# Designing an antibody against zebrafish laminin gamma-1

The target came from laminin subunit gamma-1 (lamc1) of Danio rerio: RDDEGWKGKQRDDSSVPVQWSPSSGEISLISEDYFPIYFVAPDKFLHNQLLSYGQNLTLNFRIQRHDARLSAEDVVLEGSGLRVAVPLIAQGNSYPGEETQTFVFRLHDTTDYPWRPTIKHADFQKLLYNLTSIMIRGTYSAQSAGYLDNVSLVTARRGPGTPARWVEK

The starting binder was an antibody Fv with these heavy and light variable domains: VH: QVQLQESGPGLVKPSETLSLTCTVSGFSLTDYYVHWIRQPPGKGLEWIGYIYYSGSTNYNPSLKSRVTISKDTSKNQVSLKLSSVTAADTAVYYCARLDFYWGYFDYWGQGTTVTVSS VL: DIVMTQSPDSLAVSLGERATINCKSSQSVSDDVAWYQQKPGQPPKLLINDASDRESGVPDRFSGSGYGTDFTLTISSLQAEDVAVYYCQQYYSTPLTFGQGTKLEIK

Here is the predicted structure of the unmutated complex.
Amino acid sequence: RDDEGWKGKQRDDSSVPVQWSPSSGEISLISEDYFPIYFVAPDKFLHNQLLSYGQNLTLNFRIQRHDARLSAEDVVLEGSGLRVAVPLIAQGNSYPGEETQTFVFRLHDTTDYPWRPTIKHADFQKLLYNLTSIMIRGTYSAQSAGYLDNVSLVTARRGPGTPARWVEK
Amino acid sequence: QVQLQESGPGLVKPSETLSLTCTVSGFSLTDYYVHWIRQPPGKGLEWIGYIYYSGSTNYNPSLKSRVTISKDTSKNQVSLKLSSVTAADTAVYYCARLDFYWGYFDYWGQGTTVTVSS
Amino acid sequence: DIVMTQSPDSLAVSLGERATINCKSSQSVSDDVAWYQQKPGQPPKLLINDASDRESGVPDRFSGSGYGTDFTLTISSLQAEDVAVYYCQQYYSTPLTFGQGTKLEIK
């Protein structure tokens, strides 16, 4: 009923219905096979998100089955023709389970927060300047479901700590 | 213990329908998908497709208009039909079990050779 | 369709020496690459999944590496039983596609 503009996609760009639960407020994806199905973020998370550089993408997630197999590309960002990804357990996150967990991904270059492939500091900022896609993998095995809630993209307030040096030329 | 066995006629006339059956043992078709893959003589492997638990299908677009895959879970069988065959459809046809989590094939049948000849 | 291109098409290596087979995809496939060995008259046999994870029962001399578009299968010390055709396969998206194969022979 109200999926807030989230879409479901397979890697071949085919659409999959996103389900919404009014009682829990979760959206879900259900798979019949191994092909990952991704939650695709709506426009409010996209475009110029440079103020989120060095900040967190956070999400609440749970799976139907405890025997999930993670991949190198469970969370994917695309922007300015660049693409980076991480497994769901990257950056100290725990394996997903049947109980809802909060997952946190710092939007920063690779030295402390390894996104793949490794890209330069300026290129990560360029990616966020024109963010075109955020995908969060929802399904982790055949005959499985994944449940997503509370996606937030933290932004830095404007102030002395903001990376103003690239803004001015 | 895990086994897949292809069966069907080895010779098919042009314009007719090729029909093959894969019989499995050591696992249940309710737990694993079985795909069809073919290999023309002296050439590489071409993925054909499979049928979902729901009964819907996923076929290689190059063959989609001519392919029908079906299953009979109670008989542990997956069937392939390819209509309007030509000499280009001459190949060894394999059925193979998809890994539970990913899209690679952990067990293969021995293969059955199909020759399309007038 | 994601095209998987192997090189070389054929390779001759002396017993006990290192054999290297390359596979390149036409777009990024992450680490979703499997390697198969096929001997004459036999079906393919799975060796490696997820670019580098050796299947149970596969000898330690087989190893895989790669991410994105460039993948390598290495046999560290060639044995006589390793004579076969080797195939890479991507499973990033459908249609599932295989490389054209690399024939490995003893020099």
């Amino acid at each position: 009923r109200d999926d807030e503009g989230w879409k479901g996609k397979q890697r071949d760009d085919s659409s999959v219905p996103v389900q919404w639960s009014p009682s829990s407020g979760e959206i879900s994806l259900i798979s019949e096979d191994y092909f990952p199905i991704y939650f695709v973020a709506p426009d409010k998370f996209l475009h110029n998100q440079l103020l989120s550089y060095g900040q967190n993408l956070t999400l609440n997630f749970r799976i139907q089955r405890h025997d999930a197999r993670l991949s190198a590309e469970d969370v994917v960002l695309e922007g300015s023709g660049l693409r980076v990804a991480v497994p769901l357990i990257a950056q100290g996150n725990s394996y997903p389970g049947e109980e809802t967990q909060t997952f946190v991904f710092r939007l920063h270059d690779t030295t402390d927060y390894p996104w793949r492939p490794t890209i330069k500091h300026a290129d990560f900022q360029k990616l966020l300047y024109n963010l075109t896609s955020i995908m969060i993998r929802g399904t982790y095995s055949a005959q499985s479901a994944g449940y997503l809630d509370n996606v937030s993209l933290v932004t830095a307030r404007r102030g002395p700590g903001t990376p103003a040096r690239w803004v001015e030329k | 213990q895990v086994q897949l066995q292809e069966s069907g006629p080895g010779l098919v006339k042009p314009s007719e329908t090729l029909s093959l059956t894969c019989t499995v043992s050591g696992f249940s078709l309710t737990d694993y998908y079985v795909h069809w893959i073919r290999q023309p003589p002296g050439k590489g492997l071409e993925w054909i497709g499979y049928i979902y638990y729901s009964g819907s299908t996923n076929y290689n677009p190059s063959l989609k208009s001519r392919v029908t895959i079906s299953k009979d879970t109670s008989k542990n069988q997956v069937s392939l039909k390819l209509s309007s065959v030509t000499a280009a459809d001459t190949a060894v046809y394999y059925c193979a079990r998809l890994d539970f989590y990913w899209g690679y094939f952990d067990y293969w049948g021995q293969g059955t050779t199909v020759t399309v000849s007038s | 369709d994601i095209v998987m291109t192997q090189s070389p098409d054929s390779l001759a290596v002396s017993l006990g020496e290192r054999a290297t087979i390359n596979c390149k995809s036409s777009q990024s496939v992450s680490d979703d690459v499997a390697w198969y060995q096929q001997k004459p008259g036999q079906p393919p046999k799975l060796l490696i999944n997820d670019a580098s994870d050796r299947e149970s029962g596969v000898p330690d001399r087989f190893s895989g590496s790669g991410y994105g578009t460039d993948f390598t299968l290495t046999i560290s010390s060639l044995q006589a039983e390793d004579v076969a055709v080797y195939y890479c396969q991507q499973y990033y998206s459908t249609p599932l596609t295989f490389g054209q194969g690399t024939k490995l022979e003893i020099k």

The site consisted mostly of loops and was rich in charge. It included the target's acidic D12, E32, D33, D67 and E73, its basic R11, R69 and R83, and the aromatic pair Y34 and F35. Residues are numbered sequentially along each chain, rather than by an antibody convention. All structures and outcomes here were computed, not measured, and real binding may differ.

## CDR-H3 and CDR-L1

Round 1 exchanged two neighbouring aromatics in CDR-H3 through heavy-chain Y101W and W102Y. The starting antibody could not be placed reliably on the target, so neither old residue had known partners. The prediction put the variant level with the poor starting design. Its placement was just as uncertain, and the swap was dropped.

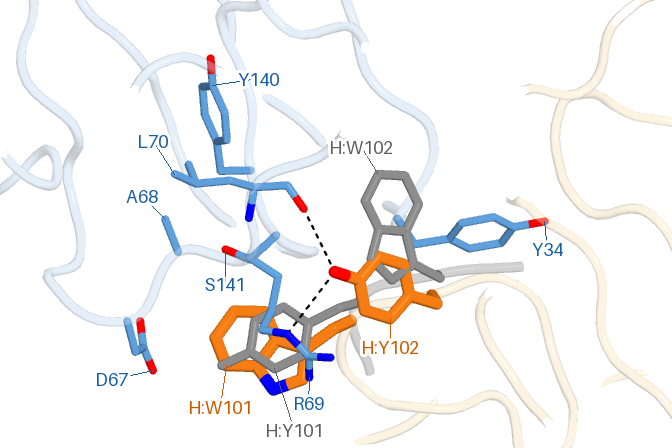
Heavy-chain Y101W and W102Y are shown near target Y34, D67, R69 and Y140, with old side chains gray, new ones orange and target residues blue. Only one of the repeated predictions is pictured each time, with dashes for its possible hydrogen bonds; a bond that most other predictions lack is treated as absent in the text.

Round 2 made light-chain D32E, lengthening by one carbon an acidic CDR-L1 side chain with no assignable contacts. Predicted affinity stayed equally poor, and no clear binding arrangement emerged. The variant nevertheless became the best design so far, so light-chain E32 was carried forward.

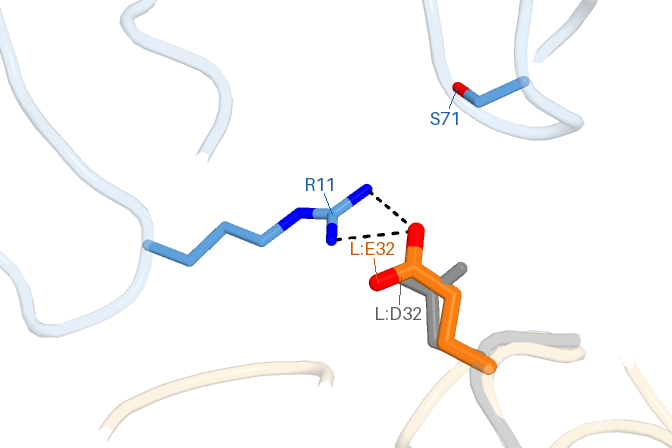
Light-chain D32E is shown with target R11 and S71.

Round 3 combined heavy-chain Y101E, replacing a ring with an acid, and the reversal light-chain E32D. Neither old residue had a defined partner. The modelled antibody was no more or less sticky than the best design so far. There were still no dependable contacts to interpret, and both mutations were discarded.

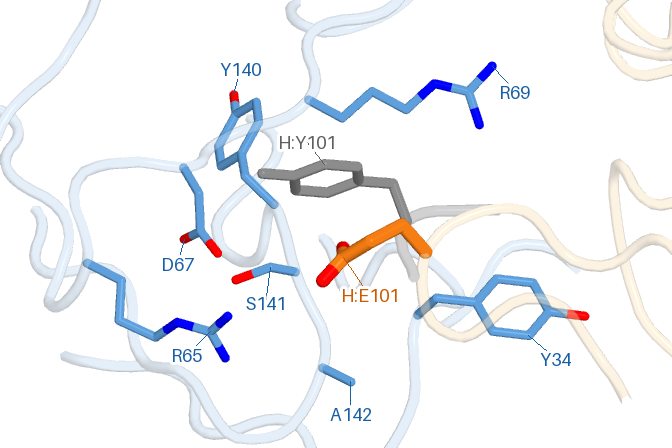
Heavy-chain Y101E is shown near target Y34, R65, D67 and R69.

## CDR-L3, CDR-H2 and CDR-L2

Round 4 tried light-chain L96R, putting a positive charge in place of a CDR-L3 leucine whose contacts were unresolved. This seemed to leave predicted affinity as poor as before. The antibody's position remained uncertain, and the leucine stayed.

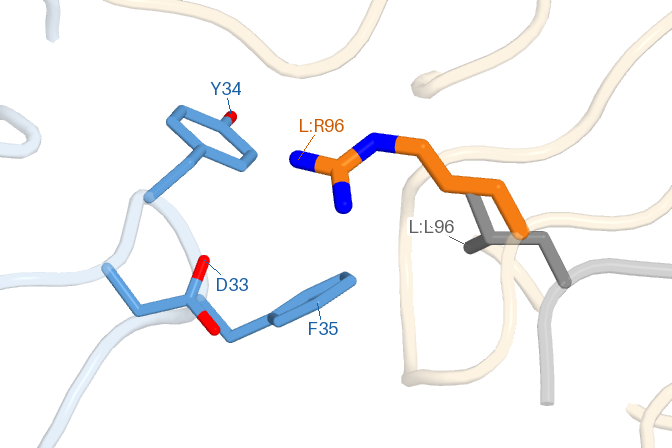
Light-chain L96R is shown beside target D33, Y34 and F35.

Round 5 introduced heavy-chain S56K in CDR-H2, where the small serine likewise had no established partner. The computed result tied with the best design so far. The long, positive lysine did not settle the antibody on the target and was not kept.

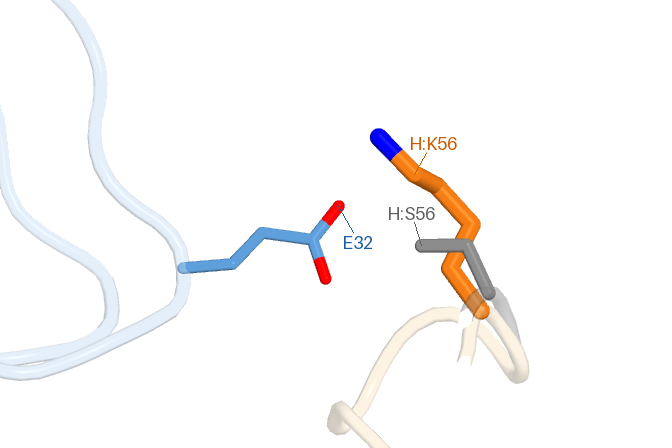
Heavy-chain S56K is shown with target E32.

Round 6 brought together heavy-chain N58Y in CDR-H2 and light-chain S93T and T94R in CDR-L3. None of the old residues had reliable contacts. Predicted affinity rose sharply, and all three mutations entered the best design so far.

Light-chain R94 formed a salt bridge with target D33, hydrogen-bonded to target Q10 and lay against target F35. Light-chain T93 rested on target R11 and D12, while heavy-chain Y58 made no consistent contact. Arginine plausibly suited this spot because its flat, positive end group can pair with an acid, donate hydrogen bonds and lie against a ring. Because the mutations arrived together, however, none could be credited alone.

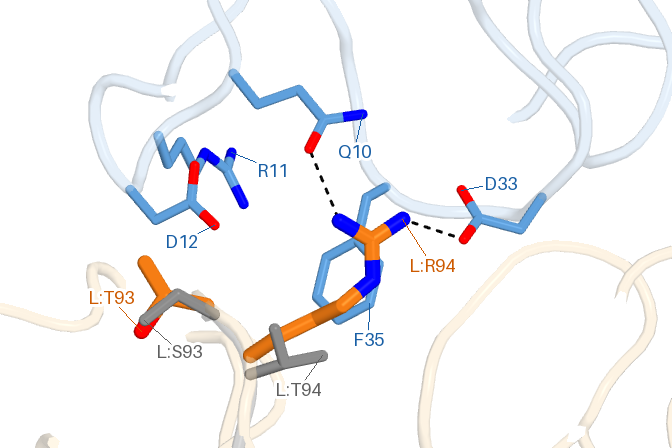
Light-chain T94R and S93T are shown with target Q10, R11, D12, D33 and F35.

Round 7 made light-chain S52D at a CDR-L2 serine that did not consistently touch the target. The antibody was predicted to be about as sticky as before, and the serine was retained. The aspartate found no partner either, probably because it sat too far away. Elsewhere, the heavy chain gained contacts with target Y34 and lost others with target R69 and S71.

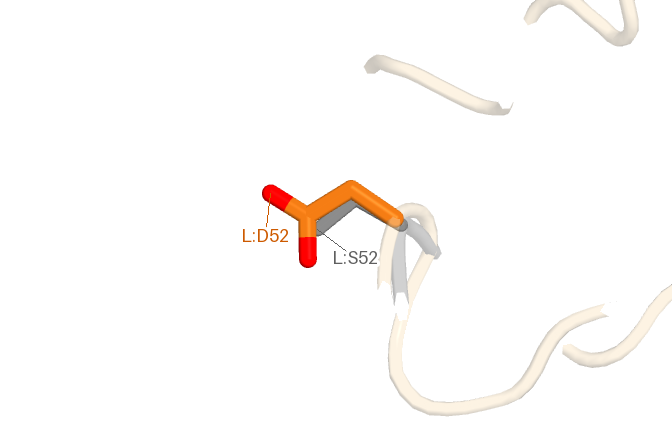
Light-chain S52D is shown with no target residue near enough to draw.

Round 8 tested light-chain T93K, replacing the threonine that rested on target R11 and D12. Expected affinity seemed unchanged, so the threonine stayed. Lysine preserved both contacts and added a hydrogen bond to the backbone of target R11, while heavy-chain Y50 and light-chain L96 met target Y34. An extra hydrogen bond may gain little when it requires holding a flexible side chain still.

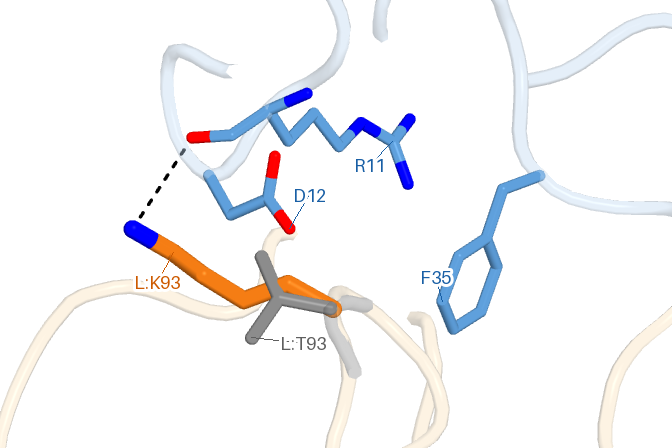
Light-chain T93K is shown with target R11, D12 and F35.

## CDR-H3 and CDR-H1

Round 9 made heavy-chain D99Y in CDR-H3, where the aspartate formed a salt bridge with target R69. The prediction placed it probably below the best design so far, and it was set aside. Tyrosine lay against target R69 but could not pair with its charge. Heavy-chain Y101 also lost its packing against target D67, as did light-chain Y67 against target A72. These losses may have outweighed new heavy-chain contacts with target Y34 and Q143.

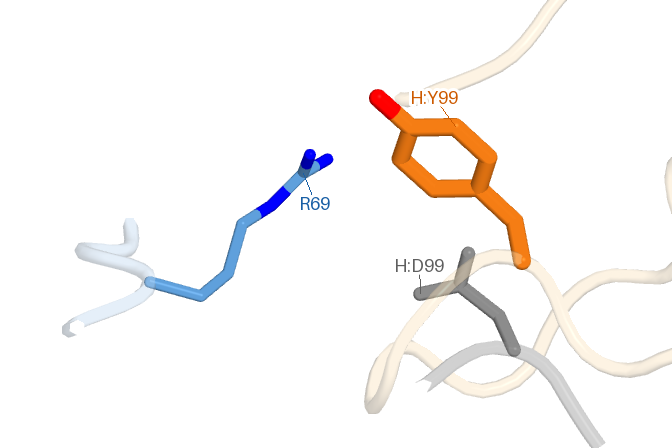
Heavy-chain D99Y is shown beside target R69.

Round 10 tried heavy-chain Y33I in CDR-H1. The tyrosine had hydrogen-bonded to the backbone of target E32 and leaned on target D33. Predicted affinity was roughly flat, and the mutation was not kept. Isoleucine, shorter and lacking a hydroxyl, made no lasting contact, and heavy-chain Y50 and Y101 lost hydrogen bonds. Other contacts may have compensated, including new hydrogen bonds from heavy-chain Y58 and D99 to target E32 and Y34, respectively.

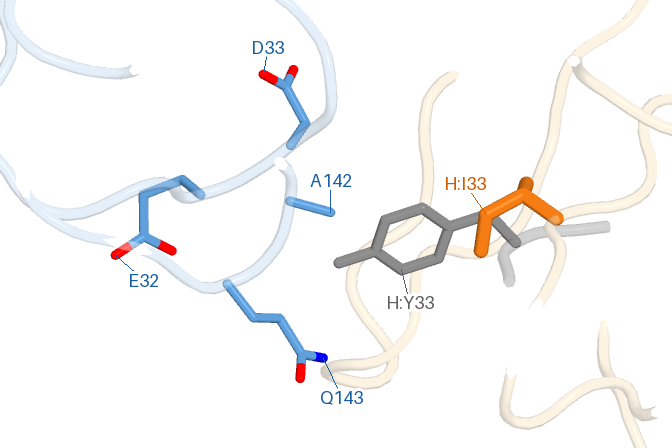
Heavy-chain Y33I is shown with target E32, D33, A142 and Q143.

Round 11 paired heavy-chain D99Y with heavy-chain F100P. The aspartate had held its salt bridge to target R69, while the phenylalanine only grazed target A142. The pair made the modelled antibody stickier and joined the best design so far.

Both new residues merely brushed target R69, and heavy-chain Y101 lost a hydrogen bond to the backbone of target D67, so the contacts did not explain the gain. Since D99Y alone was probably unfavourable, F100P appeared to make the difference in this pairing, perhaps by altering the loop's shape.

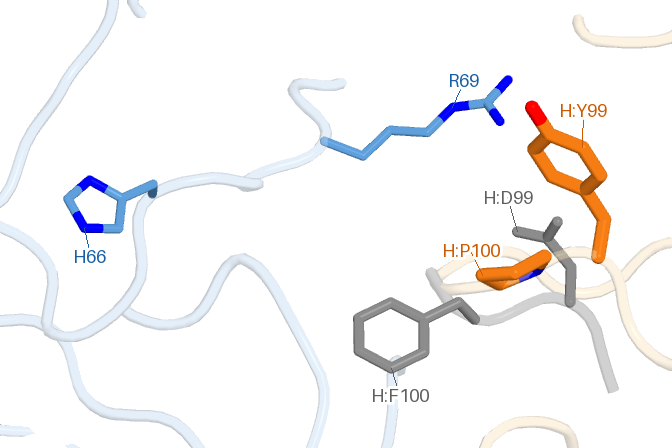
Heavy-chain F100P and D99Y are shown with target H66 and R69.

Round 12 installed larger side chains through heavy-chain Y33W and P100Y. By then the old tyrosine only skimmed target E32 and A142, and the proline skimmed target R69. The mutations seemed to leave predicted affinity intact and were not adopted. Tryptophan settled against target A142, while the new tyrosine hardly reached target R69. CDR-H2 gained hydrogen bonds to target E32 and Q143 as heavy-chain Y101 let go of target D67 and S141. Proline was thus apparently replaceable, at least alongside the tryptophan.

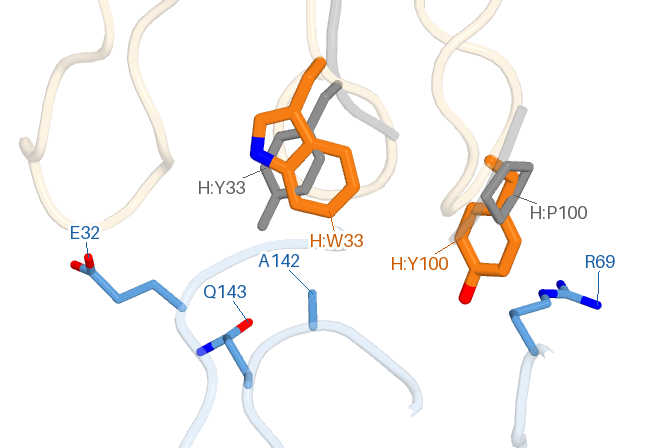
Heavy-chain Y33W and P100Y are shown with target E32, R69, A142 and Q143.

## The CDR-H2 tyrosines and CDR-L2

Round 13 combined heavy-chain Y53H and Y58N with light-chain D53T. Of the old residues, only heavy-chain Y53 had a steady partner, target Q143. The prediction put the variant about level with the best design so far, which was retained. Histidine kept that contact, suggesting that a smaller ring sufficed, and the other two positions stayed disengaged. Contacts elsewhere shifted among the target's acidic residues. Undoing heavy-chain N58Y without evident cost also hinted that the light-chain pair had mattered more in round 6.

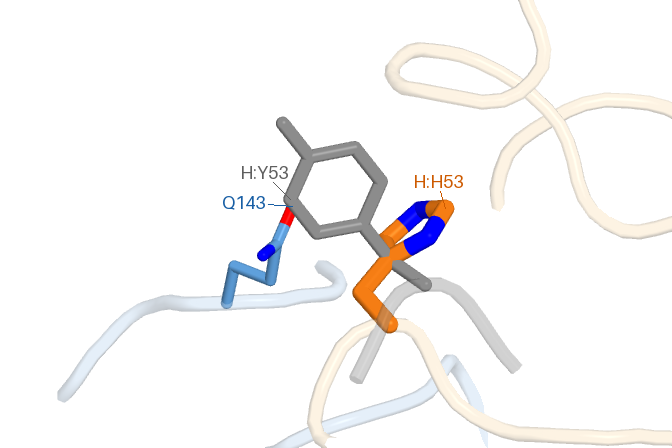
Heavy-chain Y53H is shown beside target Q143.

Round 14 made heavy-chain Y52N, replacing a ring that lay against target E32 and D33. Predicted affinity went up, and the mutation was kept. Asparagine touched those acids only lightly, and heavy-chain Y101 lost a hydrogen bond to target D67, so no added contact accounted for the result. A small polar side chain may have crowded the acidic loop less or left it better hydrated.

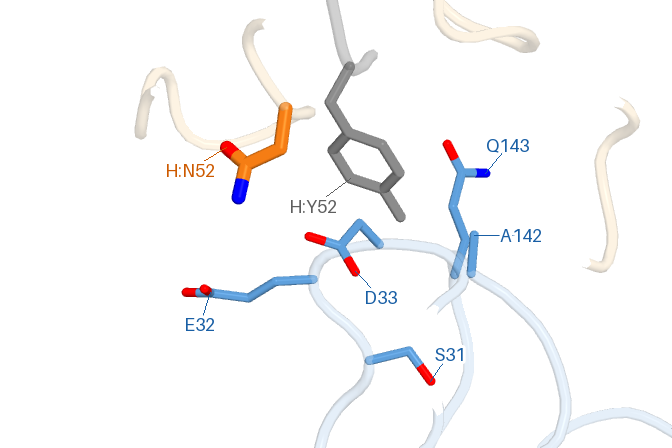
Heavy-chain Y52N is shown with target S31, E32, D33, A142 and Q143.

## The whole interface

The best design overall carried heavy-chain Y52N, N58Y, D99Y and F100P with light-chain D32E, S93T and T94R. It was predicted to bind far better than the start, although confidence in its interface was only moderate.

Its sequence was: VH: QVQLQESGPGLVKPSETLSLTCTVSGFSLTDYYVHWIRQPPGKGLEWIGYINYSGSTYYNPSLKSRVTISKDTSKNQVSLKLSSVTAADTAVYYCARLYPYWGYFDYWGQGTTVTVSS VL: DIVMTQSPDSLAVSLGERATINCKSSQSVSDEVAWYQQKPGQPPKLLINDASDRESGVPDRFSGSGYGTDFTLTISSLQAEDVAVYYCQQYYTRPLTFGQGTKLEIK

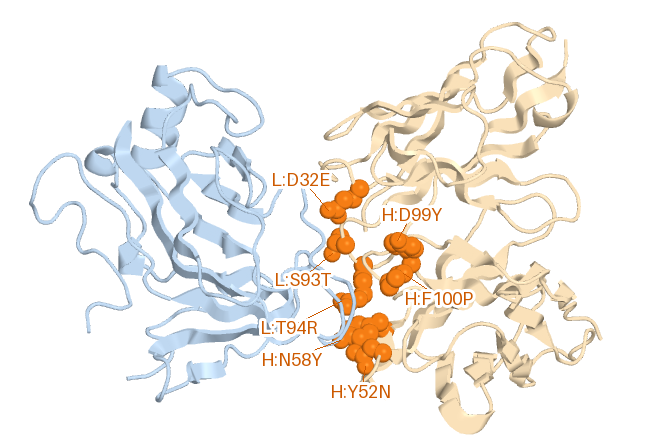
The final complex is shown with the target pale blue, the binder pale orange and side chains that differ from the start as orange spheres.

The predictions favoured complementary charges on the light chain. Light-chain R94 paired with target D12 and D33 while contacting Q10 and F35, and light-chain E32 and D50 paired with target R11 and R69, respectively.

Around these pairs, tyrosines supplied hydrogen bonds and packing surface. Light-chain Y92 engaged target R11, E73 and R83, heavy-chain Y33 and Y50 covered target E32 through F35, and heavy-chain Y101 and Y104 met target R69. Nonpolar side chains lined the aromatic pair, with heavy-chain L98 and P100 against target Y34 and light-chain L96 against target F35.

In the heavy chain, the predictions preferred asparagine to tyrosine at position 52, and favoured Y99 together with P100. They argued tentatively against D99Y alone, and gave no reason to add charge at light-chain positions 52 or 93 or to choose a mutation simply because it made more contacts.